Scientist: The target is a bacterial SCP2 domain-containing protein: MSADAVQVPSLEEFLTRHIAPRFAEQVKELEKRRVEIERQLADLQAAEGTIAWEIQGPEPIVRYANFSSGQMRIESEPTHPPVMTIVQTPEQWARFATGLSIPFGTDPRRPLGKSRLDRIKTLMGSVRFVLTGLEGGDLSCLIVFGDAPKEGEARVTITLPMSAVAEIQHGKLDPQAAFMQGKIKLAGDMGFAMQVGMTLLL

The starting minibinder is: DIREVFKTFSKKEKKQAKKLIGNYMMDDLPDINWEELDDDEFVDTVEDIIKNPDEYGEAAEKMDKAFKFLAAFFKYLKKN

Predicted starting complex, target first:
Amino acid sequence: MSADAVQVPSLEEFLTRHIAPRFAEQVKELEKRRVEIERQLADLQAAEGTIAWEIQGPEPIVRYANFSSGQMRIESEPTHPPVMTIVQTPEQWARFATGLSIPFGTDPRRPLGKSRLDRIKTLMGSVRFVLTGLEGGDLSCLIVFGDAPKEGEARVTITLPMSAVAEIQHGKLDPQAAFMQGKIKLAGDMGFAMQVGMTLLL
Amino acid sequence: DIREVFKTFSKKEKKQAKKLIGNYMMDDLPDINWEELDDDEFVDTVEDIIKNPDEYGEAAEKMDKAFKFLAAFFKYLKKN
């Protein structure tokens, strides 16, 4: 304590009690962030699997995103049985490619690392997403998990406005809030819808 | 608040929540056997994880999102 005033702490006491701990807190926070970043990177580098995209038609087009060694390679042959197949008609694909700027599966807040690919591998069945509120009418997309049939009724149909999808992907609307606002309609297997939502939206 | 929300789950929904949380959190918290937790233990565990991000890191936010999603889904099912 300085001899200048009874209630004034010494310079050493002040620096020790109020300044030095803030430096230590900064170091601790950066170390925490580094550990988190290293874990996220390792998860991406450990991802192995295949996601398929199929455009149906008289001459179907199929391409594969093959994950290995921290890379996603777009190829004409799969390296693994696809964990997920995205199925569109040529009309659906054309509207997606020219009118929509929201790529499924590329949201950086929901990375396709080993953990997420492993959870996708546990799913079996199909989901039809129906996007509403679009010029030209509703736009649907079928997502098939595992080797489930691509034809017939989807195990569950999820219907929601395109505006809600955009808000969720931009972090402006949590998926649970979309349910609470009545924006999402479900038909079919509700248990499967819950599994899919936890796997793809969280 | 988590305890009050969990009380609104049916017995079947409580069991399903433990299973789904366990699968979702397996890589983050592999040492927890979620399905063997009784209801009070489950709620205590969820609260501990969510309220202690310094200890659990990213798992705290992940748990909070998962619990909120399940609560919203079960509420949706009651209305529809």
């Amino acid at each position: 304590m300085s001899a200048d005033a009874v209630q004034v702490p010494s310079l050493e006491e002040f620096l020790t009690r109020h300044i030095a701990p803030r430096f230590a807190e900064q170091v601790k926070e950066l170390e925490k962030r580094r550990v988190e970043i290293e874990r996220q990177l390792a998860d991406l580098q450990a991802a192995e699997g295949t996601i398929a995209w199929e455009i149906q038609g008289p001459e179907p087009i199929v391409r594969y995103a093959n994950f290995s060694s921290g890379q996603m390679r777009i190829e004409s042959e799969p390296t693994h049985p696809p964990v997920m197949t995205i199925v569109q008609t040529p009309e659906q694909w054309a509207r997606f490619a020219t009118g929509l700027s929201i790529p499924f599966g590329t949201d950086p807040r929901r990375p396709l690392g080993k953990s997420r690919l492993d959870r996708i591998k546990t799913l079996m069945g199909s989901v039809r997403f129906v996007l509403t509120g679009l010029e030209g009418g509703d736009l649907s997309c079928l997502i098939v998990f595992g080797d489930a049939p691509k034809e017939g009724e989807a195990r569950v149909t999820i219907t929601l406005p395109m505006s809600a999808v955009a808000e969720i992907q931009h972090g402006k609307l949590d998926p649970q809030a979309a349910f609470m606002q009545g924006k999402i309609k479900l038909a079919g297997d509700m248990g499967f819808a819950m599994q899919v939502g936890m796997t793809l939206l969280l | 608040d988590i305890r009050e929300v969990f009380k609104t789950f049916s017995k079947k929904e409580k069991k399903q929540a433990k299973k789904l949380i366990g699968n979702y959190m397996m890589d983050d918290l592999p040492d927890i056997n979620w399905e063997e937790l009784d209801d009070d233990e489950f709620v205590d565990t969820v609260e501990d994880i969510i309220k202690n991000p310094d200890e659990y890191g990213e798992a705290a936010e992940k748990m909070d999102k998962a619990f909120k999603f399940l609560a919203a889904f079960f509420k949706y099912l009651k209305k529809n």

Colleague: All structures and outcomes here are computed predictions, untested by experiment.

Scientist: The first binder mutant has arginine in place of Tyr24, glutamate in place of Asp27, methionine in place of Phe69 and tryptophan in place of Phe73. What do the originals touch?

Colleague: On the target, Tyr24 meets Arg119 and Met198, Asp27 hydrogen-bonds to Ser115, and both phenylalanines lie against a hydrophobic surface around Phe179. The combination is predicted to be severely damaging. Met69 loses the target's Pro175 and Phe179, and Arg24 brings positive charge beside its Arg119. Either could contribute.

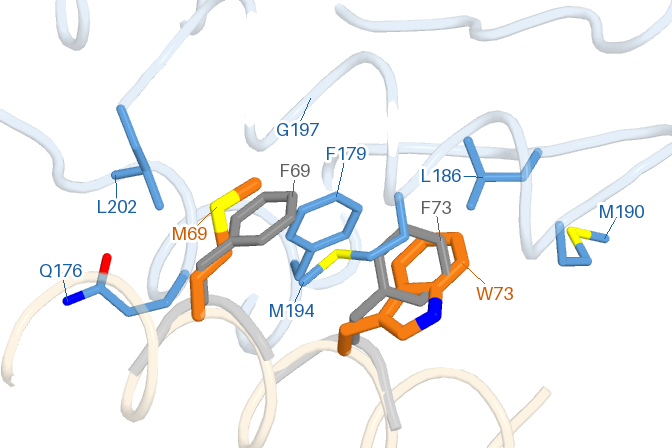
Met69 and Trp73 near the target's Phe179 and Met194, with old side chains gray, new ones orange and target residues blue. Dashes in these pictures mark polar contacts in a single prediction; some don't hold up in repeat predictions, and the text doesn't count them.

Scientist: What about valine in place of Glu58 and leucine in place of Tyr76?

Colleague: Glu58 forms a salt bridge with the target's Arg39, while Tyr76 rests on its Phe179 and Leu186 and hydrogen-bonds to the Leu186 backbone. This pair is predicted to be damaging. The salt bridge disappears and Leu76 keeps only Phe179, so lost polar anchoring may be responsible.

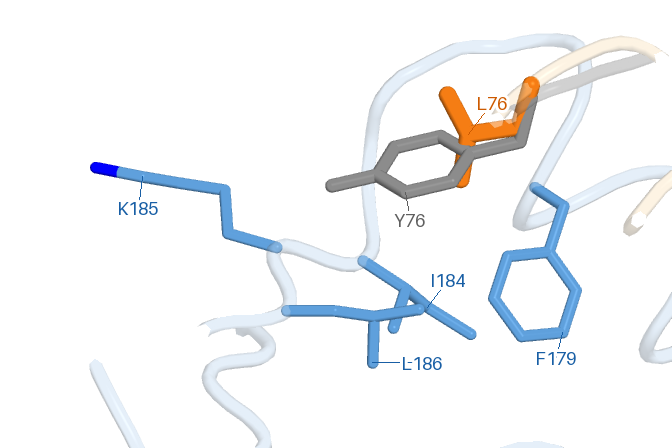
Leu76 with the target's Phe179 and Leu186.

Scientist: And phenylalanine in place of Tyr24, arginine in place of Gly57, valine in place of Phe69 and methionine in place of Tyr76?

Colleague: Gly57 sits in a loop without stable target contact; the others are the interface aromatics just described. The mutant is predicted to be highly damaging. Phe24 preserves its contacts, but Val69 loses the target's Phe179 and Met198, and Met76 loses Leu186. Those missing rings are the likelier causes.

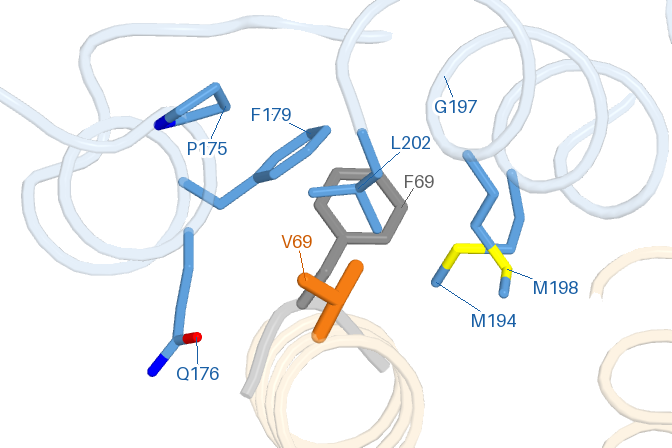
Val69 with the target's Phe179, Met198 and Leu202.

Scientist: Suppose we put serine in place of Gly57, arginine in place of Phe73, phenylalanine in place of Tyr76 and tyrosine in place of Leu77.

Colleague: Phe73 and Tyr76 share the target's Phe179 and Leu186, and Leu77 touches its Met190. Together, the mutations are predicted to be severely damaging. Arg73 and Phe76 both lose Leu186. Plausibly, charge suits this greasy surface poorly, and Phe76 lacks the hydroxyl for the backbone hydrogen bond.

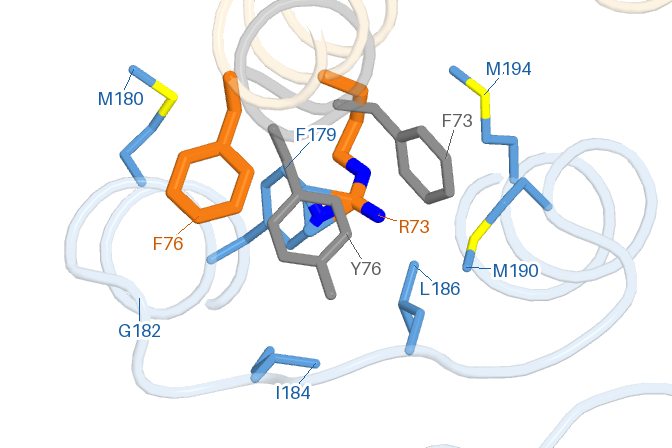
Arg73 and Phe76 near the target's Phe179 and Leu186.

Scientist: How about isoleucine in place of Ala72 and aspartate in place of Phe73?

Colleague: Ala72 touches the target's Gln176 and Met180, next to the patch Phe73 covers. This too is predicted to be very damaging. Ile72 keeps its partners, while Asp73 hydrogen-bonds to Gln176 but abandons Leu186 and Ala193. That bond probably cannot repay the lost hydrophobic contact.

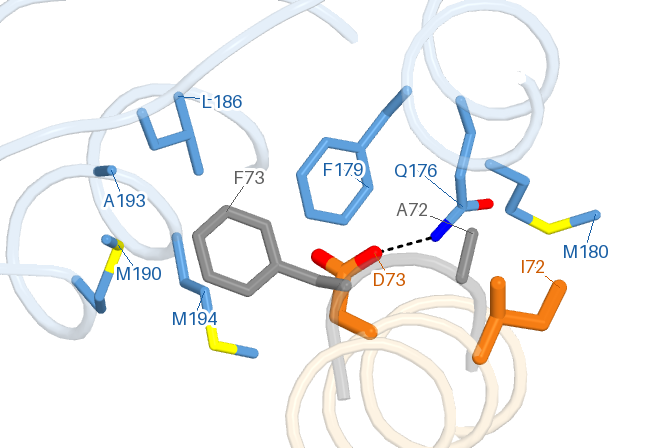
Ile72 and Asp73 with the target's Gln176, Phe179 and Met180.

Scientist: What happens with isoleucine in place of Tyr24 and isoleucine in place of Ala66?

Colleague: Tyr24 spans the target's Arg119, Met198 and Leu202; Ala66 only grazes the latter two. The change is predicted to be damaging. Ile24 retains just Met198 and Ile66 adds little, suggesting that the ring's reach matters.

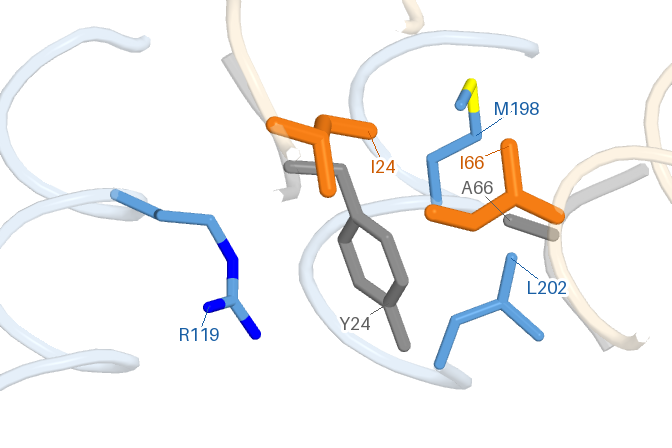
Ile24 and Ile66 beside the target's Arg119, Met198 and Leu202.

Scientist: Take lysine in place of Glu58, isoleucine in place of Lys62, lysine in place of Leu70 and tyrosine in place of Phe73.

Colleague: Glu58 pairs with the target's Arg39, Lys62 lies near its Arg119, Leu70 touches Met198, and Phe73 covers the hydrophobic patch. The set is predicted to be severely damaging. No reliable binding arrangement emerges, so contacts offer no explanation, though lysine beside Met198 is chemically suspect.

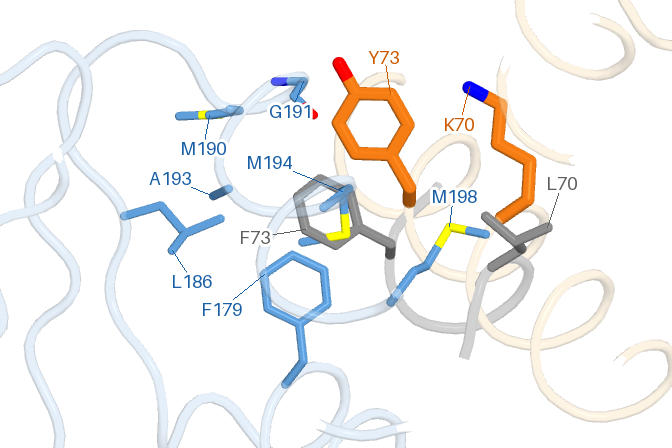
Tyr73 and Lys70 with the target's Phe179, Met194 and Met198.

Scientist: And tyrosine in place of Phe73 with isoleucine in place of Lys75?

Colleague: Phe73 contacts the target's Phe179, Leu186, Ala193 and Met194, and Lys75 leans on its Met180. These are predicted to be damaging. Ile75 keeps Met180, while Tyr73 loses Ala193 but hydrogen-bonds to the Met190 backbone. The hydroxyl may fit poorly despite that bond, although its effect isn't isolated.

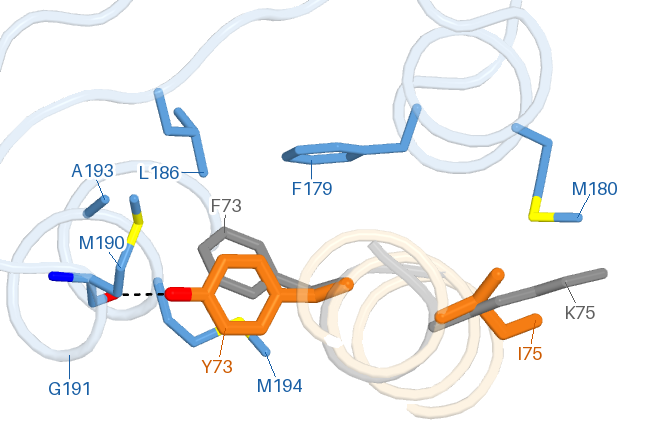
Tyr73 and Ile75 near the target's Met180, Met190 and Ala193.

Scientist: What of glutamine in place of Asp27 and arginine in place of Lys65?

Colleague: Asp27 bonds to the target's Ser115 but sits near its similarly charged Asp118; Lys65 brushes Leu202. The pair is predicted to be tolerated, with essentially no change. Gln27 hydrogen-bonds to Asp118, but Arg65 approaches the target's Arg110 and the binder's Glu58 loses its salt bridge, perhaps cancelling any gain. The starting design remains the current lead.

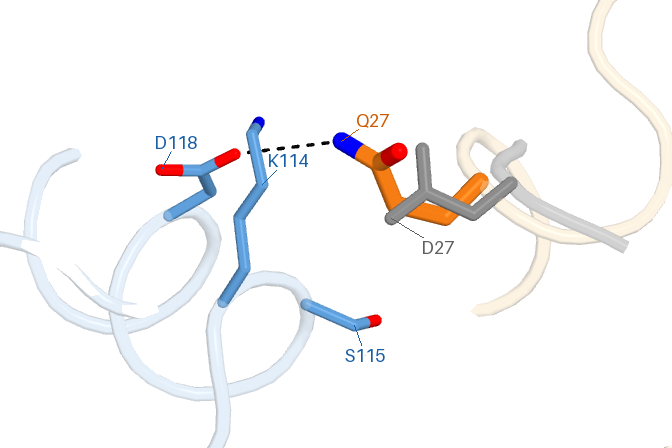
Gln27 with the target's Ser115 and Asp118.

Scientist: Consider leucine in place of Pro53, lysine in place of Phe69, leucine in place of Phe73 and isoleucine in place of Phe74.

Colleague: Pro53 has no lasting target contact. Phe69 and Phe73 share the target's Phe179, and Phe74 touches its Met194. This mutant is predicted to be extremely damaging. Its placement on the target is uncertain, but removing both central rings and adding charge is a plausible cause.

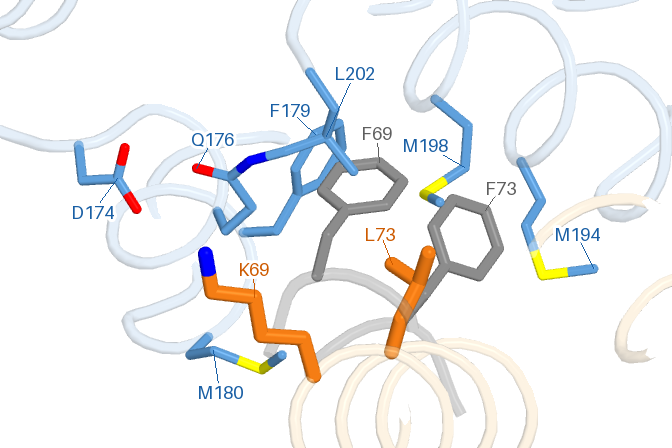
Lys69 and Leu73 with the target's Phe179, Met194 and Met198.

Scientist: What about asparagine in place of Asp27 and arginine in place of Glu58?

Colleague: Each original sits near a negative target residue, Asp27 by Asp118 and Glu58 by Glu36, while bonding to Ser115 and Arg39 respectively. The pair is predicted to be advantageous and becomes the current lead. Asn27 hydrogen-bonds to Asp118, and Arg58 forms a salt bridge with Glu36, despite nearby Arg39. Turning repulsion into attraction probably helps, though neither mutation is tested alone.

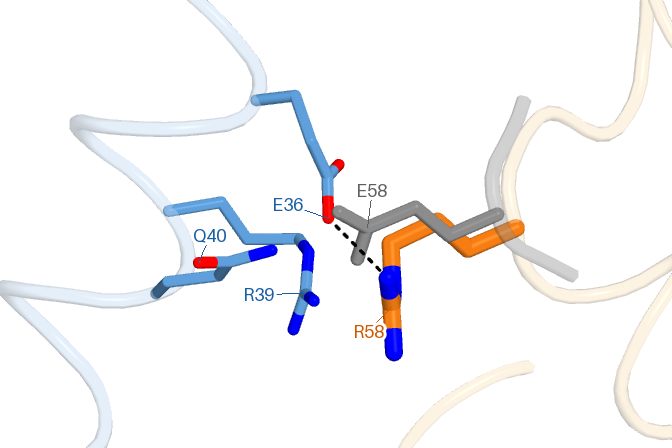
Arg58 with the target's Glu36 and Arg39.

Scientist: On that lead, how about tryptophan in place of Ala66, histidine in place of Lys68, histidine in place of Ala72 and threonine in place of Tyr76?

Colleague: Ala66 and Lys68 skim the target, Ala72 meets its Gln176 and Met180, and Tyr76 holds its Leu186 backbone. The result is predicted to be severely damaging. The complex cannot be modelled dependably; crowding at the alanine sites and losing the tyrosine are possible reasons.

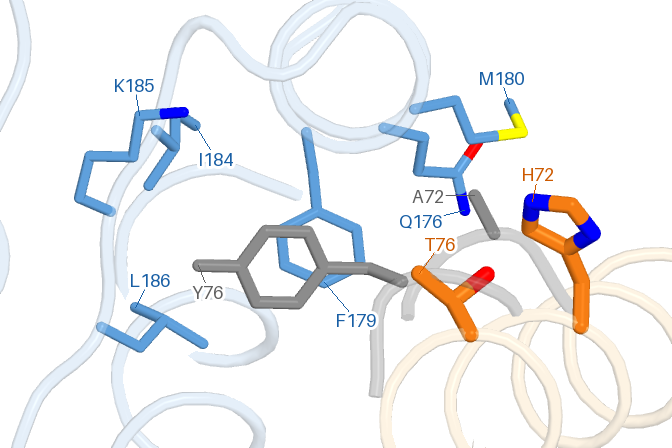
Thr76 and His72 near the target's Gln176, Met180 and Leu186.

Scientist: And valine in place of Ile2 with phenylalanine in place of Asn23?

Colleague: Ile2 makes no consistent target contact, and Asn23 hydrogen-bonds to the target's Thr122. This is predicted to be tolerated, leaving the current lead unchanged. Phe23 trades that bond for packing against the target's Arg119, Leu123 and Gln195, apparently an even exchange.

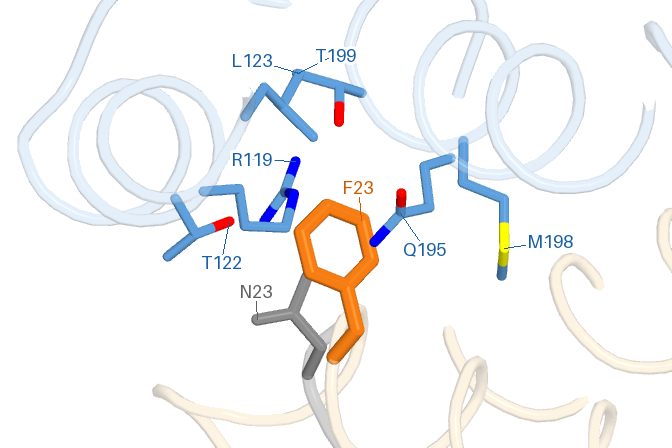
Phe23 with the target's Arg119, Thr122 and Leu123.

Scientist: What if phenylalanine in place of Asn23 comes with valine in place of Leu70?

Colleague: Asn23 has its Thr122 bond, and Leu70 touches the target's Met194 and Met198. Again the mutant is predicted to be tolerated, without displacing the current lead. Phe23 packs as before and Val70 keeps both methionines, so a smaller hydrophobic residue seems sufficient there.

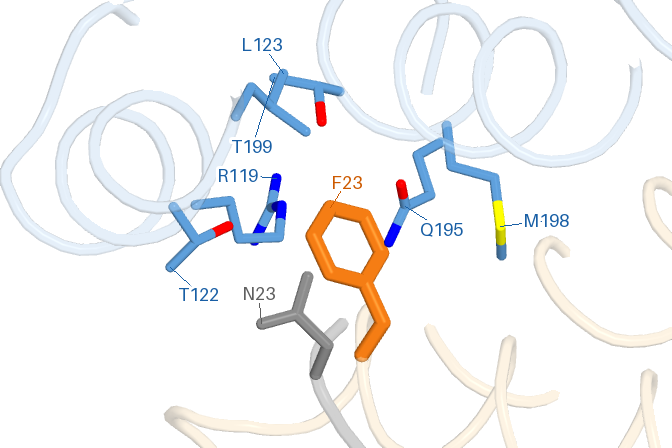
Phe23 near the target's Leu123 and Gln195.

Scientist: And glycine in place of Leu20 with phenylalanine in place of Asn23?

Colleague: Leu20 lies against the target's Met194, Gln195 and Met198, a helical turn from Asn23 and its Thr122 bond. The combination is predicted to be advantageous, making it the current lead. Gly20 hardly touches the target, but Phe23 now also reaches Met198. Since Phe23 brought no gain in the other pairings, removing the leucine may give the ring room to settle.

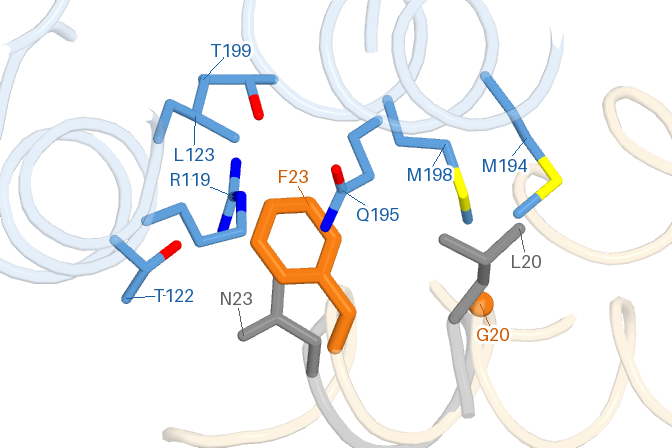
Phe23 and Gly20 with the target's Leu123, Gln195 and Met198.

Scientist: Building on that, what about arginine in place of Lys14, leucine in place of Gln16, isoleucine in place of Phe74 and arginine in place of Lys79?

Colleague: Neither lysine holds a steady target contact. Gln16 now only grazes the target's Met194, which Phe74 touches. These mutations are predicted to be advantageous and are kept. Leu16 packs against Met194 as Ile74 withdraws, Arg79 hydrogen-bonds to the target's Phe179 backbone, and Arg14 stays unengaged. Either new contact could explain the gain.

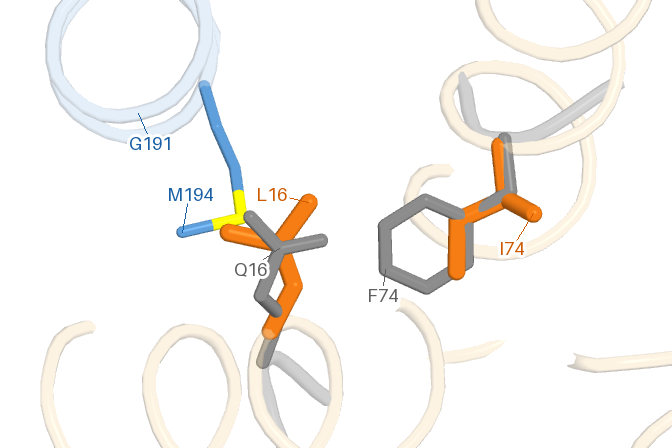
Leu16 and Ile74 near the target's Met194.

Scientist: Which design is best overall?

Colleague: That one, predicted to be far better than the start, with a confidently modelled interface. It carries Arg14, Leu16, Gly20, Phe23, Asn27, Arg58, Ile74 and Arg79: DIREVFKTFSKKERKLAKKGIGFYMMNDLPDINWEELDDDEFVDTVEDIIKNPDEYGRAAEKMDKAFKFLAAFIKYLKRN

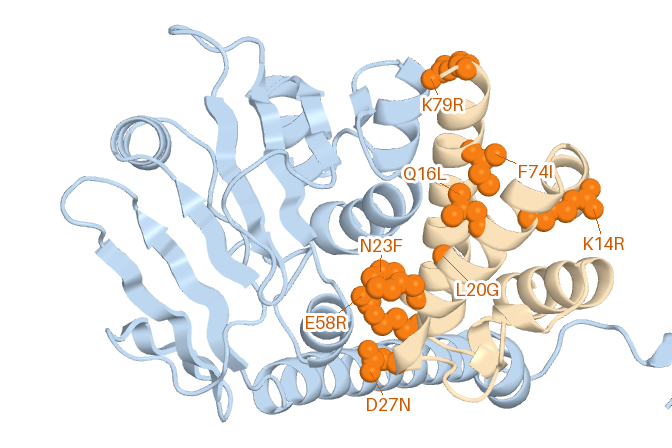
The final complex, with target pale blue, binder pale orange and side chains differing from the start as orange spheres.

Scientist: So what does this target want from a binder?

Colleague: The predictions favor aromatic coverage of its hydrophobic surface around Phe179, Leu186, Met194 and Met198. On the binder, that means Phe69, Phe73, Tyr76 with its backbone hydrogen bond, and Tyr24 reaching toward the target's Arg119. Binder positions 16 and 70 suit aliphatic side chains, and Phe23 does best alongside Gly20.

At the edges, the predictions favor a neutral amide at binder position 27 facing the target's Asp118, arginine at 58 facing its Glu36, and possibly arginine at 79. They argue against charge at 69, 70 or 73 and against replacing Phe69, Phe73, Tyr76 or Tyr24, even with similar residues, though all this evidence comes from combined mutations.